# Minibinder substitutions against a HicB family protein

The target is a bacterial predicted nuclease of the RNase H fold, HicB family.

Target sequence: MNSYLHYKDYIGSVVFSEDDEVFHGKVIGIKDLLSFEGDSVSALIEDFHDAIDEYLEYCNENGKKPEKPFKGSFNVRIQPDLHRAAALAASASGKTLNAFVEDAIRLNIINTEQQ

Starting binder sequence: PPPYRIVVEEKSETYPPDSVEEIARAFRAEMEVVEIDGELYASGVRTVTREVPGFGERRFTLTPAVREPDGTLVQEIIDAETGEVIARIIIRPR

All structures and effects on binding described here are computed estimates, not measurements.

## The first strand

How does the starting binder respond to changing Glu9 to Tyr, Glu10 to Lys and Glu21 to Gln?

It ranks far worse and cannot be placed reliably on the target. The substitutions remove salt bridges from Glu9 to target Lys64 and from Glu21 to target Lys26, and Lys10 may repel target Lys31. Their individual effects cannot be separated.

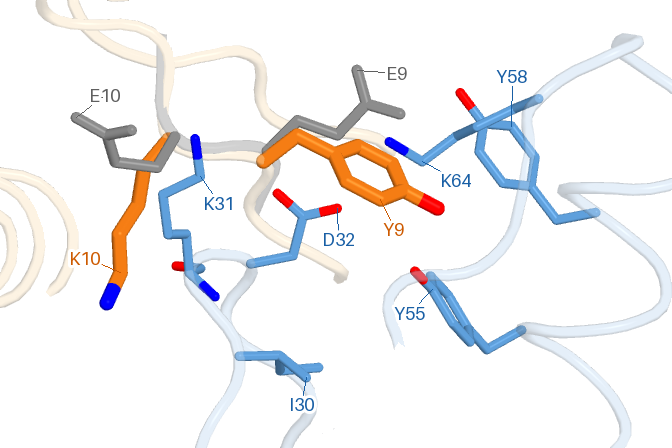
Glu9 to Tyr and Glu10 to Lys, laid onto the starting pose near target Lys31, Asp32, Tyr58 and Lys64, with old side chains gray, new ones orange and target residues blue. Each close-up shows one of several predicted models, with close polar atoms joined by dashes; the text follows the consensus of the predictions, so the two can differ.

What does Val7 to Ile do?

This variant far outperforms the start in silico and becomes the current lead. Valine only grazes target Leu33 and Leu34, whereas isoleucine, one carbon larger, nestles against target Leu34, Tyr55 and Tyr58. It probably fills a hydrophobic space between the target's strand and helix. Binder Pro17 also gains contact with target Lys31.

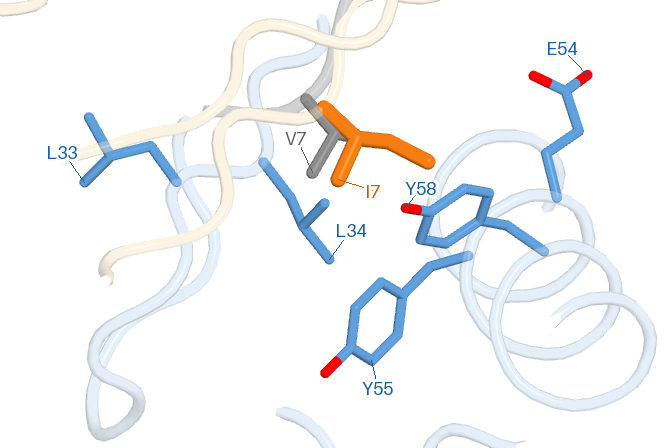
Val7 to Ile beside target Leu33, Leu34, Tyr55 and Tyr58.

Further along the strand, how does Glu10 to Ala fare?

It ranks better and is carried forward. Alanine gives up a salt bridge to target Lys31 but still rests against that residue and keeps the backbone hydrogen bond to target Asp32. These contacts do not explain the gain.

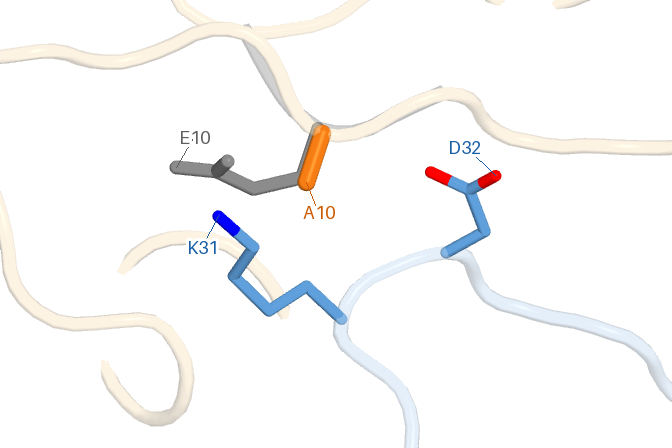
Glu10 to Ala beside target Lys31 and Asp32.

What follows from combining Arg5 to Tyr, Val8 to Gln and Ala10 to Arg?

The variant underperforms badly in silico, and its position on the target is uncertain. Tyrosine cannot reproduce the salt bridges from Arg5 to target Asp47 and Glu54, glutamine is a more polar neighbor for target Leu33, and Arg10 may repel target Lys31. Any of these could contribute.

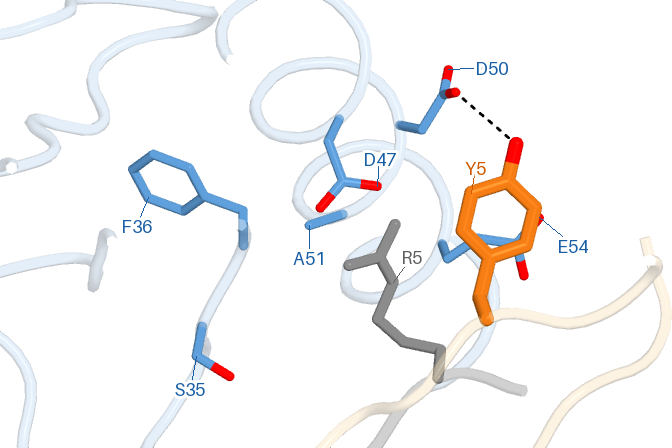
Arg5 to Tyr near target Asp47, Ala51 and Glu54.

## The helix and the periphery

How do Arg28 to Leu, Ala42 to Val and Arg50 to Glu compare with the current lead?

Together they rank about the same and are not kept. Position 28, on the binder's helix, trades a glancing contact with target Ser35 for one with Leu33. The other two positions have no lasting target contact before or after.

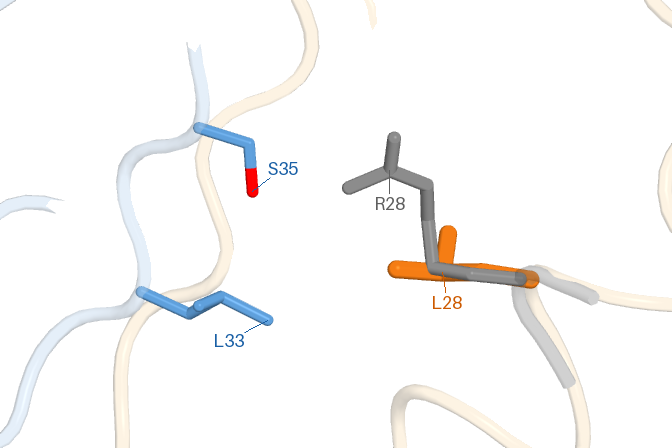
Arg28 to Leu near target Leu33 and Ser35.

What is the effect of Pro2 to His?

The ranking hardly moves, so proline stays. Near the binder's N terminus, proline has no consistent partner, and histidine only brushes target Glu37.

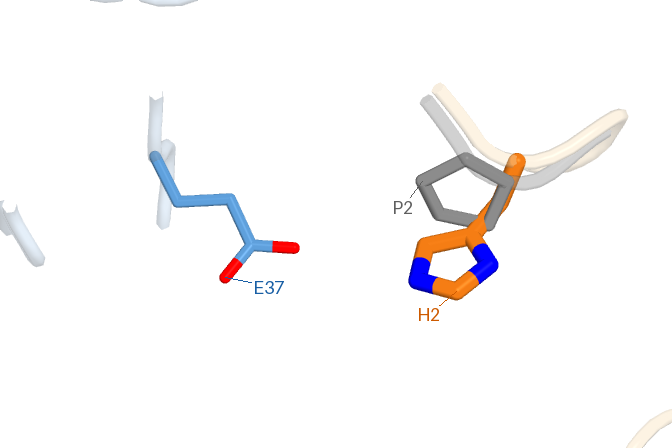
Pro2 to His near target Glu37.

How about Thr14 to Asp?

It roughly ties with the current lead and is set aside. Neither side chain engages the target from this loop, and a hydrogen bond from binder Arg88 to target Tyr58 disappears at no evident cost.

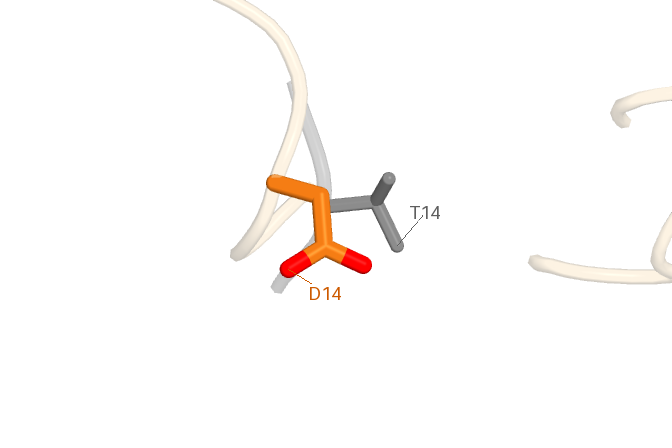
Thr14 to Asp, with no target residue close enough to draw.

## Charged residues around the strand

Where do Arg5 to His, Glu21 to Ile and Arg92 to Lys leave the design?

It ranks far worse. His5 makes hydrogen bonds to target Asp47 and Glu54 in place of salt bridges. Ile21 still meets target Leu33 but loses the bridge to Lys26, and Lys92 leaves target Tyr58 and Glu61 for Glu54. Binder Ile7 also loses its packing against target Leu34 and Tyr58, so both charge pairing and hydrophobic fit may suffer.

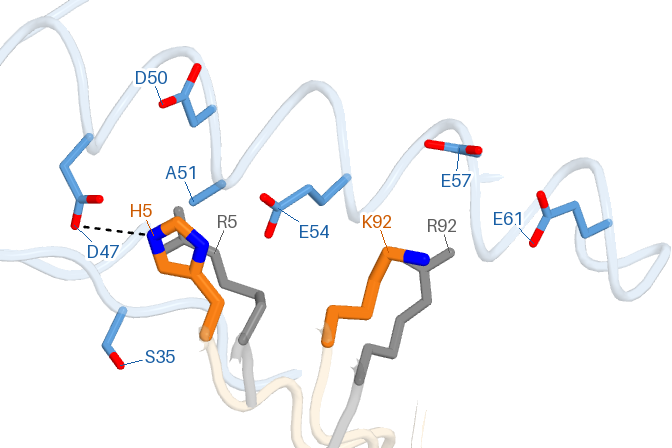
Arg5 to His and Arg92 to Lys near target Asp47, Glu54 and Glu61.

What happens with Ala10 to Leu, Glu21 to Trp and Arg92 to Tyr?

This combination underperforms by a wide margin in silico. Leu10 keeps alanine's contacts, Trp21 lies against target Lys26 and bonds to the backbone of Lys31, and Tyr92 hydrogen-bonds to target Glu57 and Glu61. The salt bridges to target Lys26 and Glu61 are gone, however, as is the contact between binder Pro17 and target Lys31. The new contacts may not repay these losses.

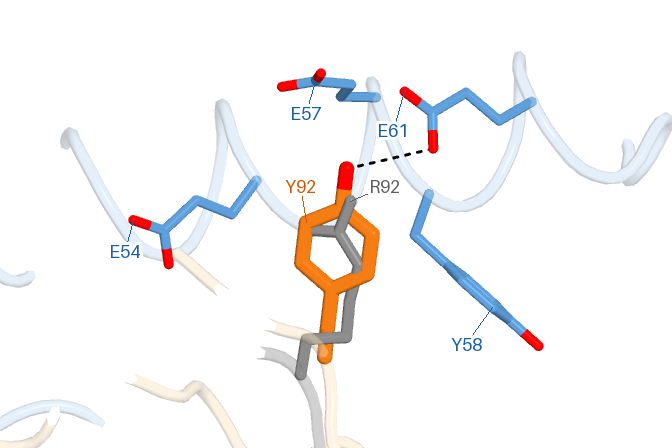
Arg92 to Tyr near target Glu54, Glu57, Tyr58 and Glu61.

How does Glu21 to Gln perform alone?

It ranks about level, and the current lead stands. The salt bridge to target Lys26 becomes a hydrogen bond, and the amide also bonds to the backbone of target Ile30, Lys31 and Asp32. These bonds plausibly offset the lost charge pair.

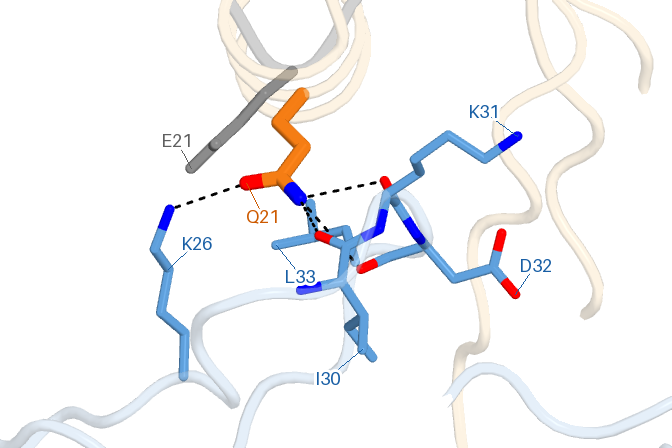
Glu21 to Gln near target Lys26, Ile30, Lys31 and Asp32.

What if Glu21 to Gln comes with Ala10 to Tyr and Arg25 to Glu?

The variant outperforms the current lead in silico, and all three substitutions are carried forward. Gln21 again bonds to the target's loop, and Tyr10 keeps alanine's partners. Arg25 sat near the likewise positive target Lys26, whereas Glu25 leans on target Leu33. Since Gln21 alone is neutral, the gain may involve eased repulsion or tyrosine's larger surface, but neither is isolated.

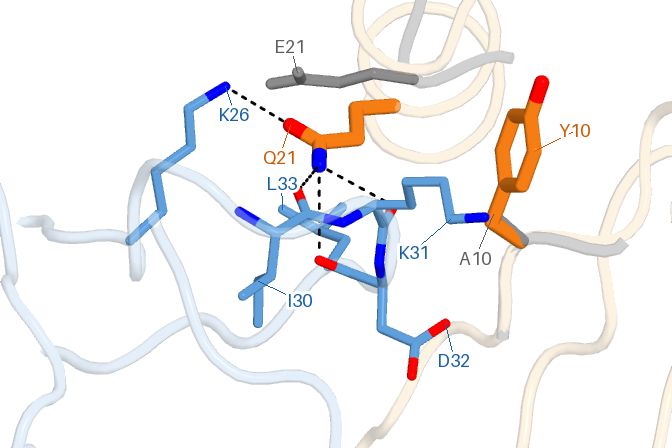
Glu21 to Gln and Ala10 to Tyr near target Lys26, Lys31, Asp32 and Leu33.

## Across the sheet and helix

What comes of Val66 to Ile?

The ranking is essentially unchanged, so valine stays. Neither residue makes sustained contact with the target from this strand.

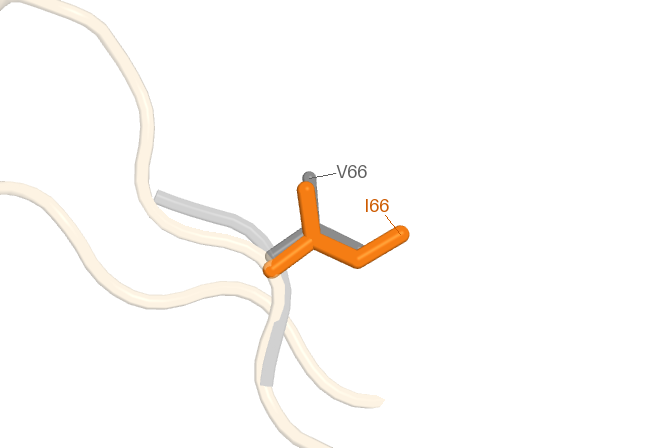
Val66 to Ile, with no target residue close enough to draw.

How does a variant with Val8 to Met, Tyr10 to Gln and Ile90 to Trp rank?

Far worse than the current lead. Positions 8 and 10 keep their partners, and Trp90 adds a hydrogen bond to target Tyr58 and contact with Asn62. Elsewhere, Ile7 loses target Leu34, Glu9 no longer lies against target Tyr58, and Gln21 loses its bond to target Lys26. Added bulk at 8 or 90 may disturb the neighboring fit.

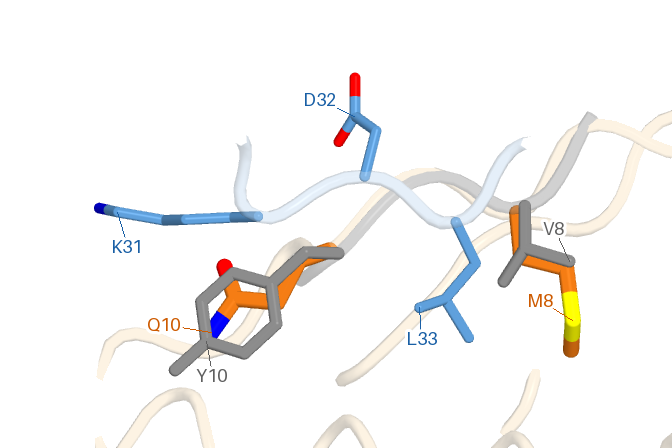
Tyr10 to Gln and Val8 to Met beside target Lys31, Asp32 and Leu33.

What does Gln21 to Met do?

It underperforms in silico. Methionine keeps the contact with target Leu33 but forfeits the hydrogen bonds to target Lys26 and the backbone of Ile30, Lys31 and Asp32. This part of the target appears to prefer a polar partner.

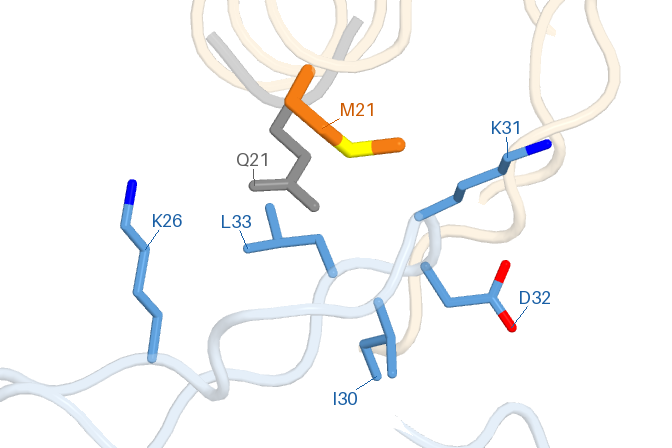
Gln21 to Met near target Lys26, Ile30, Lys31, Asp32 and Leu33.

How does Arg5 to Pro fare?

It ranks far worse, with no dependable placement of the binder. Arginine pairs with target Asp47 and Glu54 and lies against Ala51. Proline has neither its charge nor its reach, and may also distort the strand.

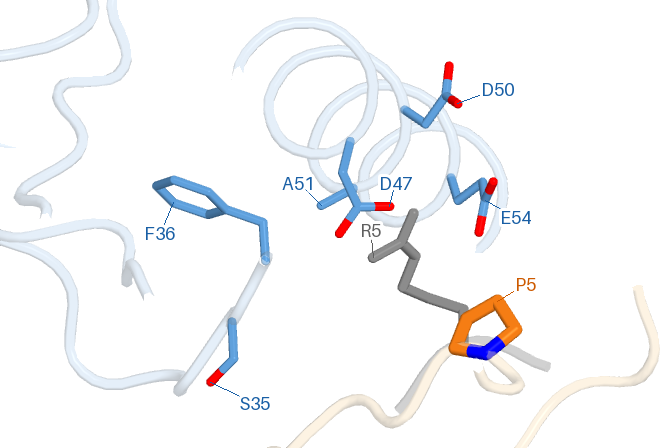
Arg5 to Pro, laid onto the earlier design's pose near target Asp47, Ala51 and Glu54.

What about Arg28 to Leu by itself?

The result is a near tie, and arginine is retained. A hydrogen bond to target Ser35 gives way to a faint contact with Leu33, suggesting that the bond contributes little.

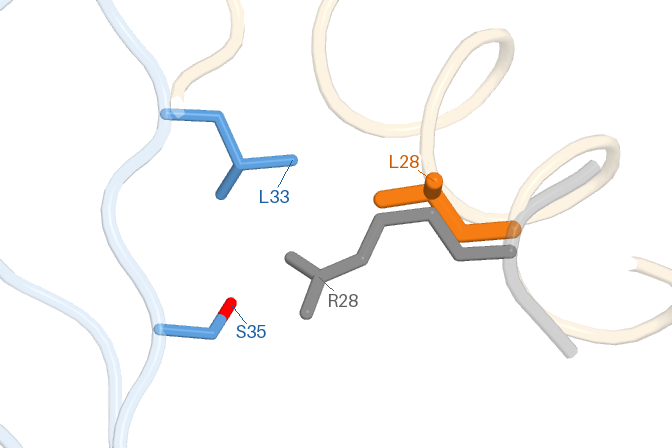
Arg28 to Leu near target Leu33 and Ser35.

How does the design respond to Glu25 to Met?

It performs about equally in silico, and Glu25 stays. Contact with target Leu33 becomes marginal, so neither that packing nor a negative charge seems essential here.

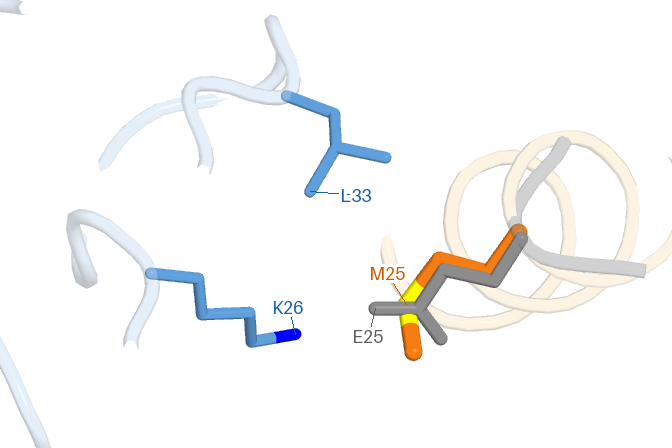
Glu25 to Met near target Lys26 and Leu33.

What is the effect of Tyr10 to Pro?

The variant ranks worse. Proline still touches target Lys31, but it lacks a backbone NH, and the hydrogen bond to target Asp32 disappears. Binder Gln21 also loses its bond to that residue's backbone. The missing bonds probably account for the drop.

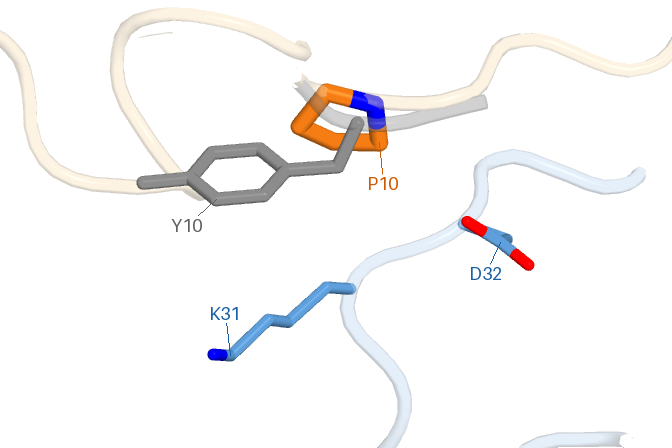
Tyr10 to Pro beside target Lys31 and Asp32.

## The whole interface

The best design overall carries Val7 to Ile, Glu10 to Tyr, Glu21 to Gln and Arg25 to Glu. It ranks far better than the start, and its interface is predicted with confidence.

Final binder sequence: PPPYRIIVEYKSETYPPDSVQEIAEAFRAEMEVVEIDGELYASGVRTVTREVPGFGERRFTLTPAVREPDGTLVQEIIDAETGEVIARIIIRPR

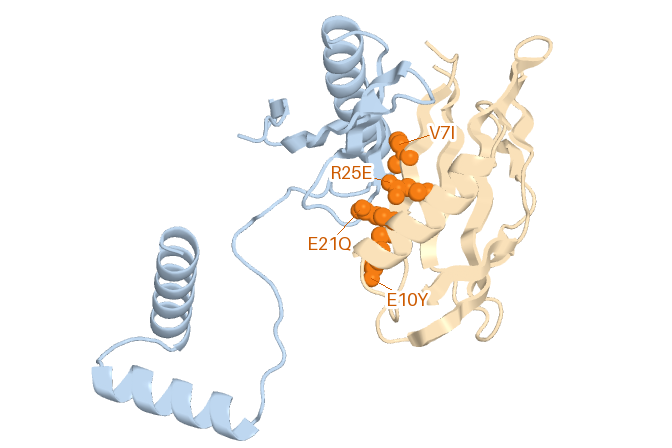
The final complex, with the target pale blue, the binder pale orange and side chains that differ from the start as orange spheres.

The predictions favor a binder whose first strand hydrogen-bonds to target Leu33 and Asp32 through the backbone of positions 8 and 10. The clearest gain comes from hydrophobic Ile7, seated among target Leu34, Tyr55 and Tyr58. Alanine and tyrosine both suit position 10. On the binder's helix, a polar Gln or Glu at 21 is favored opposite target Lys26, while 25 accepts Glu or Met.

Every lead also keeps Arg5, Arg92 and Arg94 facing the target's acidic helix, Val8 against target Leu33, and Glu9 and Ile90 by target Tyr58, although of these only Arg5 is varied alone. The predictions disfavor proline at 5 or 10 and methionine at 21. Larger residues at 8 and 90 and replacements for Arg92 call for caution, since they appear only in combinations that rank far worse. Substitutions at positions with little or no target contact leave predicted binding about the same.